# Reshaping a minibinder against a cyanobacterial META domain

A surface made of β-strands and loops poses a mixed chemical problem. Nonpolar side chains, exposed backbone and charged groups lie side by side, and a binder must cover the greasy parts without stripping water from polar groups it cannot pair with. Our target, a META domain-containing protein from Cyanophyceae, presents such a surface.

Target sequence: MTTTNANLEGHWVLKAGVGPPLLPNTKITAEFKDGKLRGNGGINQYSTIYTSEPLDRTSGKIKIEKITLTKVGGSEEVLAQESEYLQALEQVREYRVTDEGLILSYTCPWRYLGFIRQ

Starting binder: SPKKLSEKEKRRVVKEFSKKMREVIRTSKSDEEAERNMLRAVRELKRVAPARESLIDVAGRILHEVFLDNPKLAILFMIFLNQQ

Here is the predicted structure of the unmutated complex.
Amino acid sequence: MTTTNANLEGHWVLKAGVGPPLLPNTKITAEFKDGKLRGNGGINQYSTIYTSEPLDRTSGKIKIEKITLTKVGGSEEVLAQESEYLQALEQVREYRVTDEGLILSYTCPWRYLGFIRQ
Amino acid sequence: SPKKLSEKEKRRVVKEFSKKMREVIRTSKSDEEAERNMLRAVRELKRVAPARESLIDVAGRILHEVFLDNPKLAILFMIFLNQQ
């Protein structure tokens, strides 16, 4: 029996985190489907496996495994943003999700990635 | 250099602004009004916590206390934090 929250699945676009603003003209995406997480980190395509354990209707624990990434060149600034996003993604441990939005979080100190459904 | 907050000051700021944010959510009559009131409150937060480390710390605590059940508003709050 799968433990994936149905609201978590689907296509998401990153809109914000607590930290530097997203660079203009970049788009970071995440798709959760059947225990697989795929997307674009701004330049490169990435993929990994995730598992989740719902705690209630809108929240749960999540574990994201080591990320595989294509190796396409681009500006140093966009590649740095991509790297920071993917590093944060590997550290997340909790999610909050509704039909309208997704928050992934990691502890110590509290940090957040905020996505809107595509 | 920007003012860093002590732990005591951080707790006070978190308490005050969590209350303020909950009031914005409770009393605003439209999405547009809520957005305006939230932006105003975030600008005030930046004035009292201008050092980046302090701002990120208190903002994260406010998110934890107020916005966990409302990802749409949490995202809006973070967008406003990242503005000028």
């Amino acid at each position: 029996m799968t433990t994936t929250n149905a609201n978590l699945e689907g296509h998401w676009v990153l809109k914000a985190g607590v930290g530097p603003p997203l660079l203009p003209n970049t788009k970071i995406t995440a798709e959760f489907k059947d225990g697989k997480l795929r997307g674009n980190g701004g330049i490169n395509q990435y993929s990994t496996i995730y598992t989740s354990e719902p705690l209630d209707r809108t929240s749960g624990k999540i574990k994201i495994e080591k990320i595989t990434l294509t190796k396409v060149g681009g500006s140093e600034e966009v590649l740095a943003q991509e790297s920071e996003y993917l590093q944060a993604l590997e550290q997340v441990r909790e999610y909050r999700v509704t039909d309208e939005g997704l928050i992934l979080s990691y502890t110590c100190p509290w940090r957040y990635l905020g996505f809107i459904r595509q | 250099s920007p003012k860093k907050l002590s732990e005591k000051e951080k707790r006070r700021v978190v308490k005050e602004f969590s209350k303020k944010m909950r009031e914005v959510i409770r009393t605003s009559k439209s999405d547009e009004e809520a957005e305006r009131n939230m932006l105003r409150a975030v600008r005030e937060l930046k004035r009292v916590a201008p050092a980046r480390e302090s701002l990120i710390d208190v903002a994260g605590r406010i998110l934890h206390e107020v916005f966990l059940d409302n990802p749409k508003l949490a995202i809006l709050f973070m967008i406003f934090l990242n503005q000028q």

The structures and binding effects described here, however plausible, are computed rather than measured. The 84-residue minibinder meets the target through its third and fourth helices and the loop between them. Each round makes replacements in the binder and compares the result with the running best.

## Round 1: L to V at position 63

Binder L63, in helix 3, rests against target Y112. With V here, the binder is predicted to bind more tightly, and this becomes the running best. V63 keeps the Y112 contact, and binder R61 now leans on target W110. The shorter nonpolar side chain may let the helix settle more comfortably against these rings.

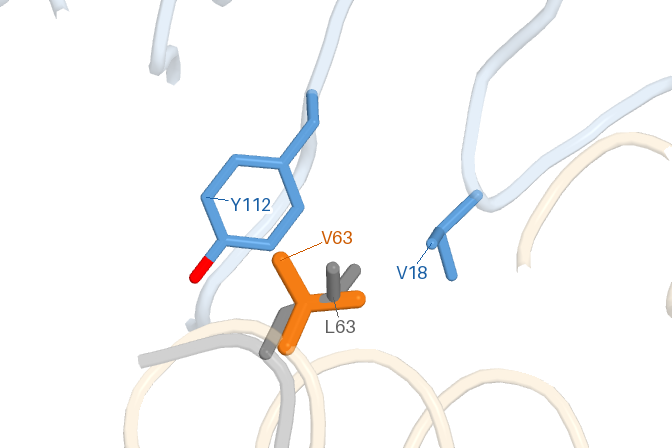
L to V at position 63 near target V18 and Y112, with the old side chain gray, the new one orange and target residues blue. Here and below, any dashes link polar atoms that lie close in one sampled model; the text follows the consensus of the predictions, so the two can differ.

## Round 2: I to D at position 75

Binder I75, in helix 4, covers target I103, G114, F115 and I116. Carrying D, the binder is predicted to bind far worse, so I stays. The variant has no reliable placement on the target. Burying a carboxylate on this nonpolar patch would probably cost hydration with little in return.

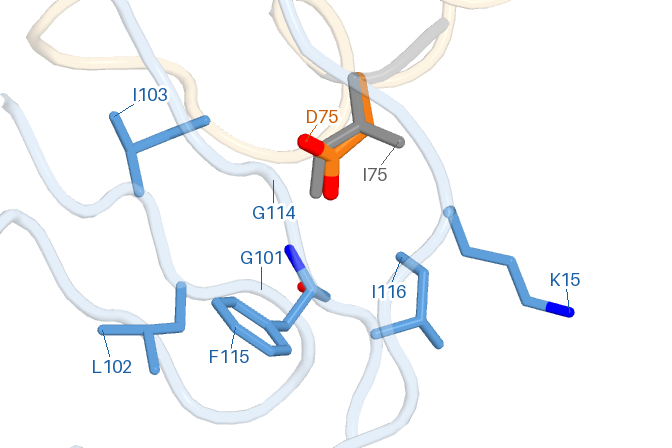
I to D at position 75, overlaid on the earlier pose, with target I103, G114, F115 and I116.

## Round 3: I to A at position 56

Binder I56, in helix 3, touches target V18 and R111. If A replaces it, predicted binding goes up, and the change is carried forward. The backbone of A56 hydrogen-bonds to target R111, although binder R52 loses its bond to target G19 and binder P71 leaves target L102. Isoleucine's branch next to the backbone may have hindered the approach of R111.

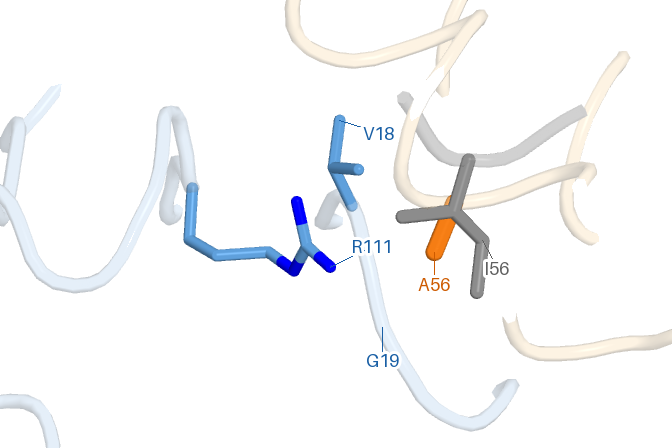
I to A at position 56, with target V18, G19 and R111.

## Round 4: I to S at position 75

Binder I75 now contacts target G101, I103, G114 and I116. With S, modelled binding is far looser, and the running best stands. No dependable pose emerges. Since serine is neutral, charge alone cannot explain both results here; the patch seems to need nonpolar bulk.

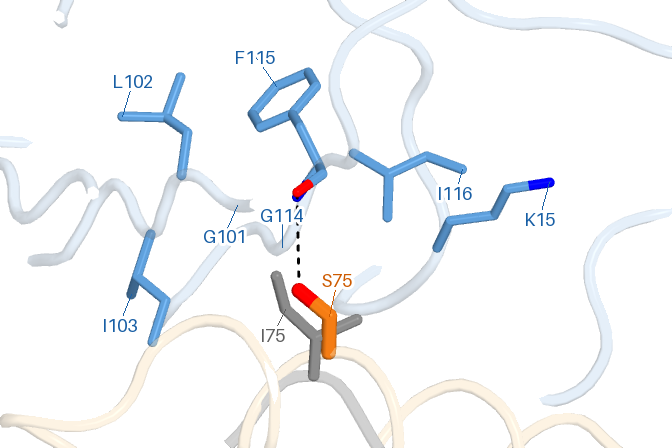
I to S at position 75, with target G101, I103, G114 and I116.

## Round 5: G to L at position 60

Binder G60, in helix 3, only grazes target V18, W110 and Y112. Carrying L, the binder is expected to bind far worse, so G remains. The model cannot place the variant with confidence. A sparse contact can look like room to fill, but glycine may be what lets the helix lie so close.

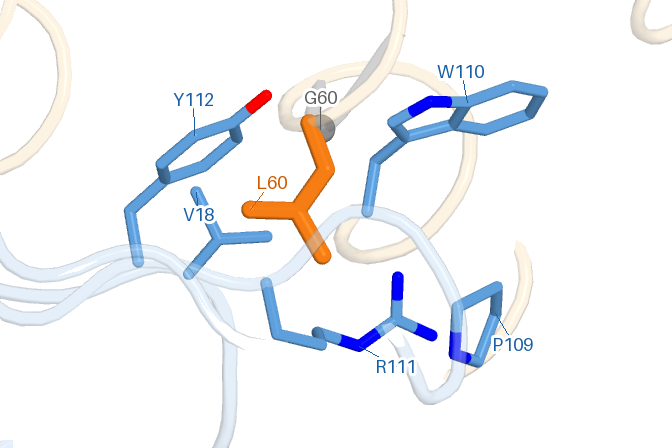
G to L at position 60, overlaid on the earlier pose, with target V18, W110 and Y112.

## Round 6: L to F at position 68

Binder L68, in the connecting loop, lies against target R96 and Y112. If F takes its place, predicted binding falls sharply, and the replacement is dropped. F68 contacts R96 and hydrogen-bonds to it through its backbone, but leaves Y112. The bond from binder A56 to target R111 also goes, as does the contact of binder I75 with target I103. The larger ring may unsettle both flanking helices.

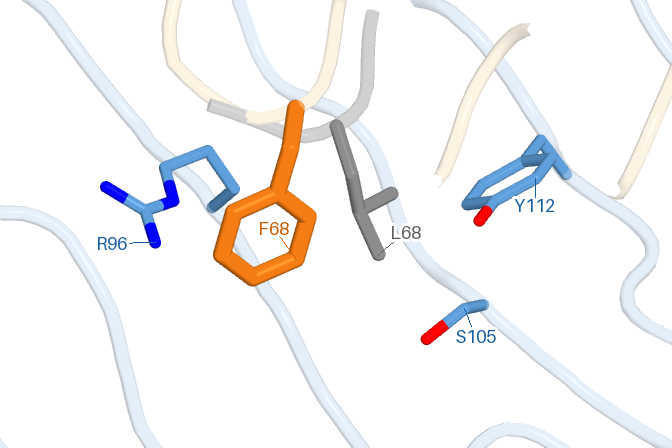
L to F at position 68, with target R96, S105 and Y112.

## Round 7: N to E at position 82

Binder N82, in helix 4, hydrogen-bonds to the backbone of target G17 and touches target P21. With E, binding is predicted to be far looser, so N is kept. E82 retains a bond to G17 and touches target A16, G19 and P21, while binder M78 loses target G17 and V18. A longer, charged side chain may fit poorly along this backbone and displace its neighbour.

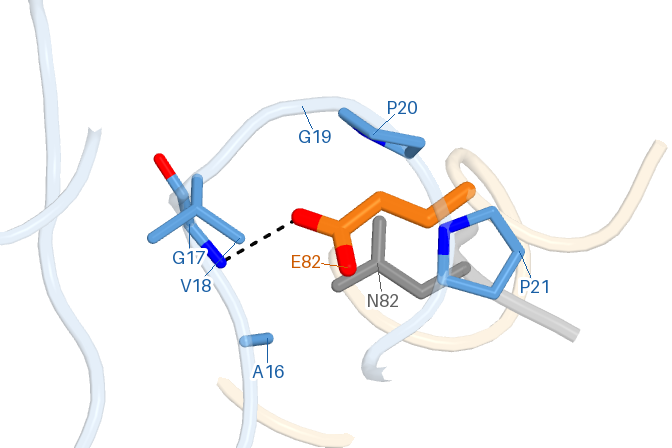
N to E at position 82, with target A16, G17, G19 and P21.

## Round 8: D to V at position 57

Binder D57, in helix 3, forms a salt bridge with target R111. Carrying V, the binder fares far worse in the prediction, and D stays. V57 merely brushes target W110, which binder R61 no longer covers. The likely cost is the lost charge pair, for which valine offers no substitute.

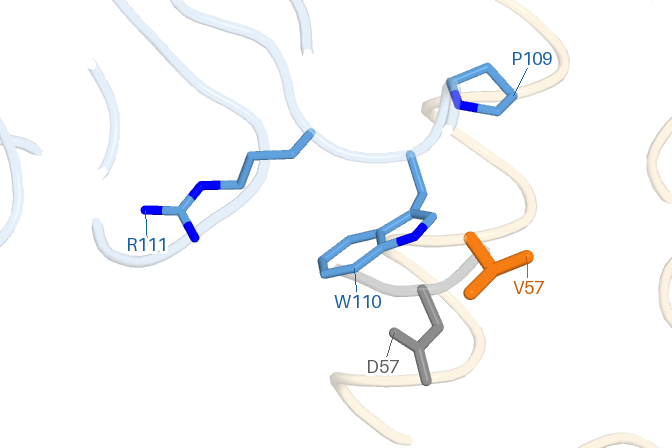
D to V at position 57, with target P109, W110 and R111.

## Round 9: A to L at position 56 and I to F at position 75

Binder A56 bonds through its backbone to target R111, and binder I75 covers target G101, I103, G114 and I116. If both replacements are made, predicted binding rises, giving a new running best.

L56 keeps the backbone bond and adds packing against target V18 and G19. F75 spreads across target E100, G101, I103, G114 and F115. Binder R52 regains target G19 and binder N82 reaches target L22, while binder R61 and L68 lose their packing contacts.

Leucine branches farther from the backbone than isoleucine, and a flat ring suits a patch where glycines leave the surface open. Either could help, but this round cannot separate them.

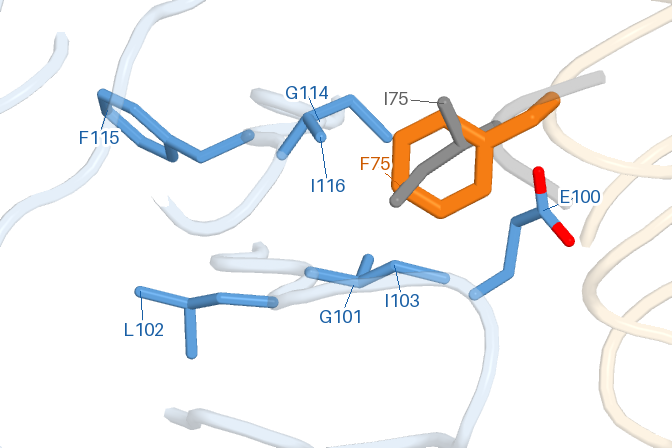
I to F at position 75, with target E100, G101, I103, G114 and F115.

## Round 10: L to V at position 68

Binder L68 now meets target R96 through a backbone hydrogen bond. With V, predicted binding is about level with the running best, which keeps L. V68 makes the same bond, suggesting that either modest aliphatic side chain can support the loop.

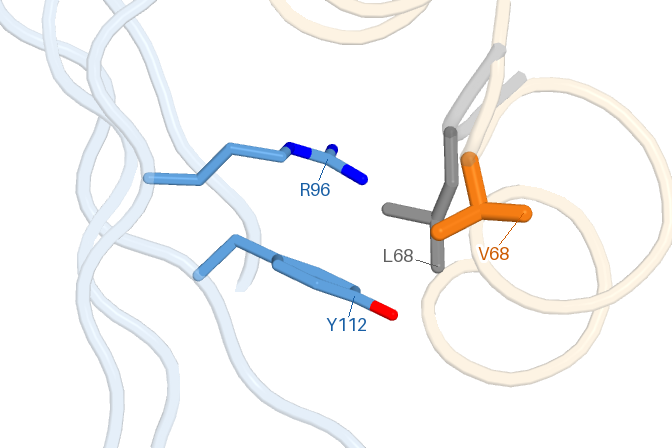
L to V at position 68, with target R96 and Y112.

## Round 11: H to I at position 64

Binder H64, in helix 3, rests on target W110. Carrying I, the binder is predicted to bind far worse, so H remains. The pose is different, with I64 against target R96, E100, G101 and I103. The contact between the histidine and tryptophan rings may help set the binder's orientation.

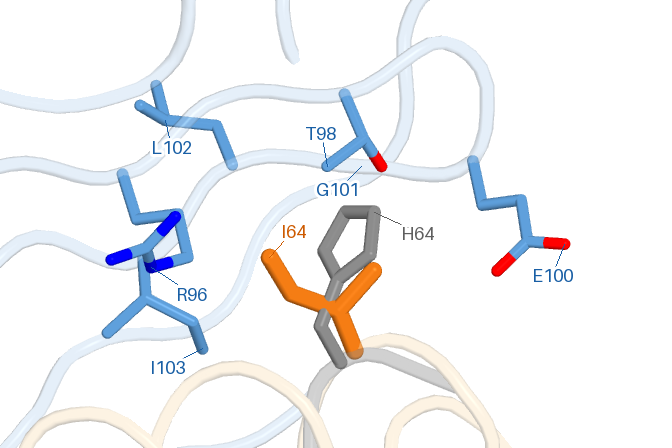
H to I at position 64, with the old binder overlaid on the new pose, near target R96, E100, G101 and I103.

## Round 12: R to P at position 52 and E to V at position 53

In helix 3, binder R52 hydrogen-bonds to the backbone of target G19 and pairs with target E84, while binder E53 skims target R111. If both are replaced, expected binding drops steeply, and neither change is kept. No trustworthy pose results. Proline cannot supply arginine's interactions and may distort the helix, but valine could share the blame.

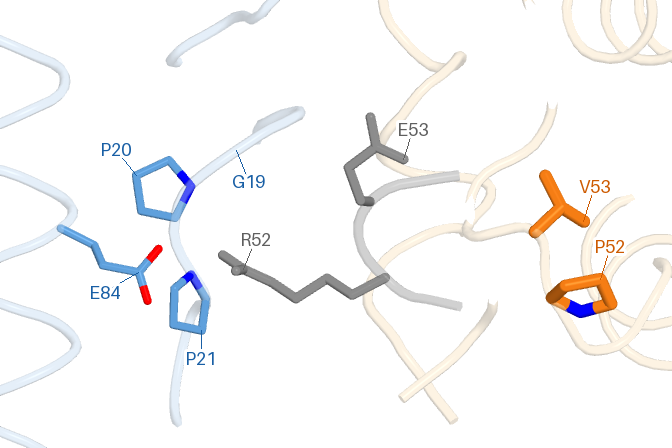
R to P at position 52 and E to V at position 53, overlaid on the earlier pose, with target G19, P20, P21 and E84.

## Round 13: A to V at position 59 and R to L at position 61

In helix 3, binder A59 lightly touches target V18, and binder R61 grazes target W110. With this pair, modelled binding is far looser, and the running best stands.

V59 makes no consistent target contact, and L61 still only grazes W110. Binder E53 gains a salt bridge to target R111, but binder L56 trades its hydrogen bond there for packing. Binder R52 loses target G19, and binder M78 exchanges target G17 for Y112. The lost hydrogen bonds may matter, though neither replacement can be singled out.

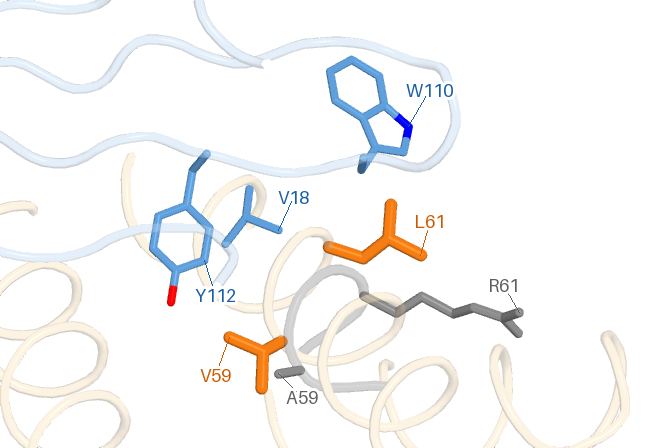
A to V at position 59 and R to L at position 61, with target V18, W110 and Y112.

## Round 14: L to D at position 68

Binder L68 bonds through its backbone to target R96. Carrying D, the binder is predicted to bind far worse, so L stays. The variant finds no convincing pose, despite the nearby positive charge. Taken with F and V, this suggests that the loop needs a nonpolar side chain of moderate size.

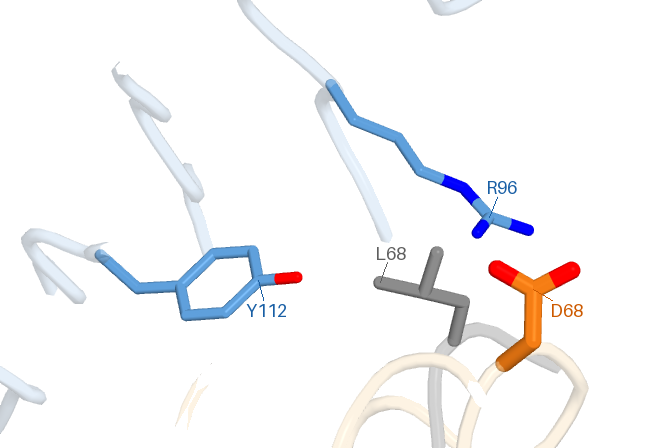
L to D at position 68, overlaid on the earlier pose, with target R96 and Y112.

## Round 15: L to Q at position 81

Binder L81, in helix 4, sits against target V18. If Q is introduced, computed binding falls a long way, and L is retained. Q81 has no lasting target contact. Binder M78 and N82 gain target I103 and A16 respectively but lose V18 and L22, and binder R52 releases target G19. A polar amide probably makes a poor cover for V18.

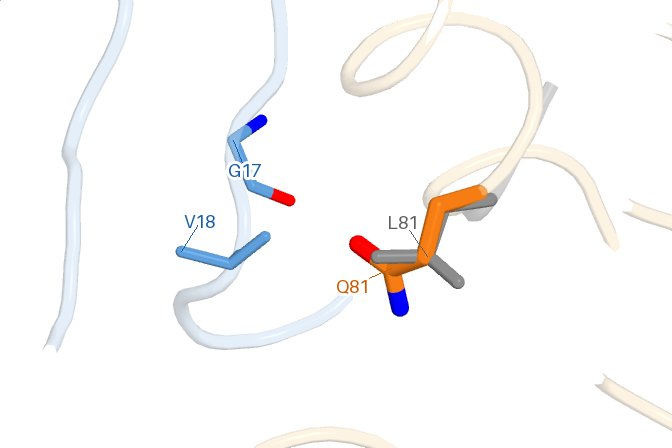
L to Q at position 81, with target G17 and V18.

## Round 16: G to N at position 60

Binder G60 lies just within reach of target V18, W110 and Y112. With N, predicted binding is far looser, and G stays. N60 presses on Y112 and the pose shifts. Binder L55 and L56 reach target P20, L56 loses target G19 and R111, and binder M78 swaps target G17 for Y112. Since polar N and nonpolar L both fare badly, lack of space is the likely cause.

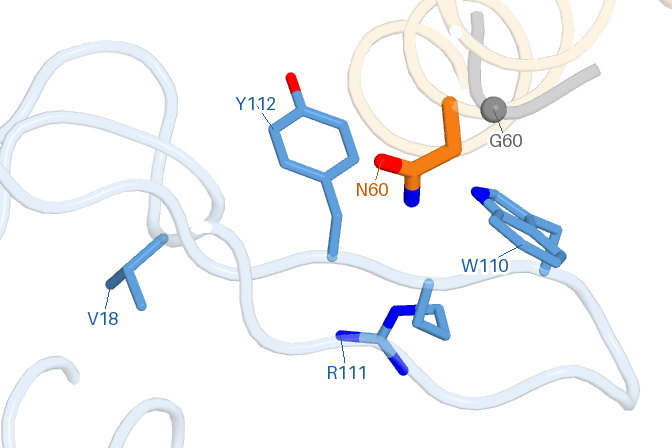
G to N at position 60, with target V18, W110, R111 and Y112.

## What this target wants from a binder

The overall best is the round 9 design, with L56, V63 and F75 replacing the starting residues. Its interface is modelled with confidence, and it is predicted to bind far better than the start.

Final binder: SPKKLSEKEKRRVVKEFSKKMREVIRTSKSDEEAERNMLRAVRELKRVAPARESLLDVAGRIVHEVFLDNPKLAFLFMIFLNQQ

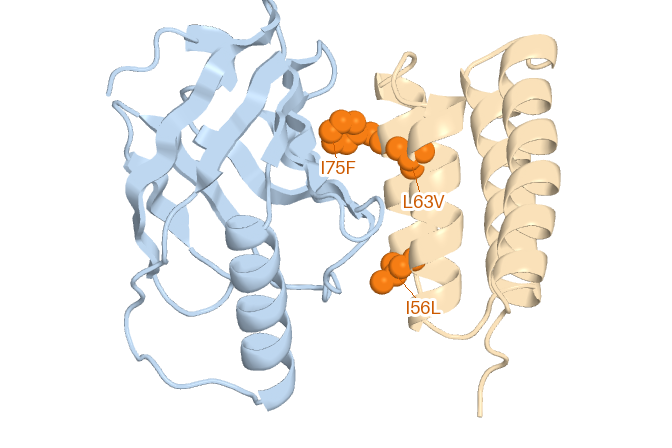
The final complex, with the target pale blue, the binder pale orange and side chains that differ from the start as orange spheres.

The predictions favor a nonpolar centre. Binder position 75 needs hydrophobic bulk over target I103 and G114, while binder L56, M78 and L81 surround target V18. The benefit of F75 and L56 is seen only as a pair. Along helix 3, the models favor glycine at binder position 60, valine at 63 against target Y112, and histidine at 64 against target W110. Binder position 68 accepts leucine or valine.

Around that centre, the predictions favor matched polar groups: binder D57 with target R111, and neutral binder N82 with the backbone of target G17. The final model also pairs binder R52 with target G19 and E84, and binder D69 with target R96, though neither is tested alone.

They disfavor small polar or charged residues at binder position 75, glutamine at 81, glutamate at 82, phenylalanine or aspartate at 68, added bulk at 60, and aliphatic substitutes at 57 or 64. A new local contact is a poor bargain in these models when it disturbs the rest of the interface.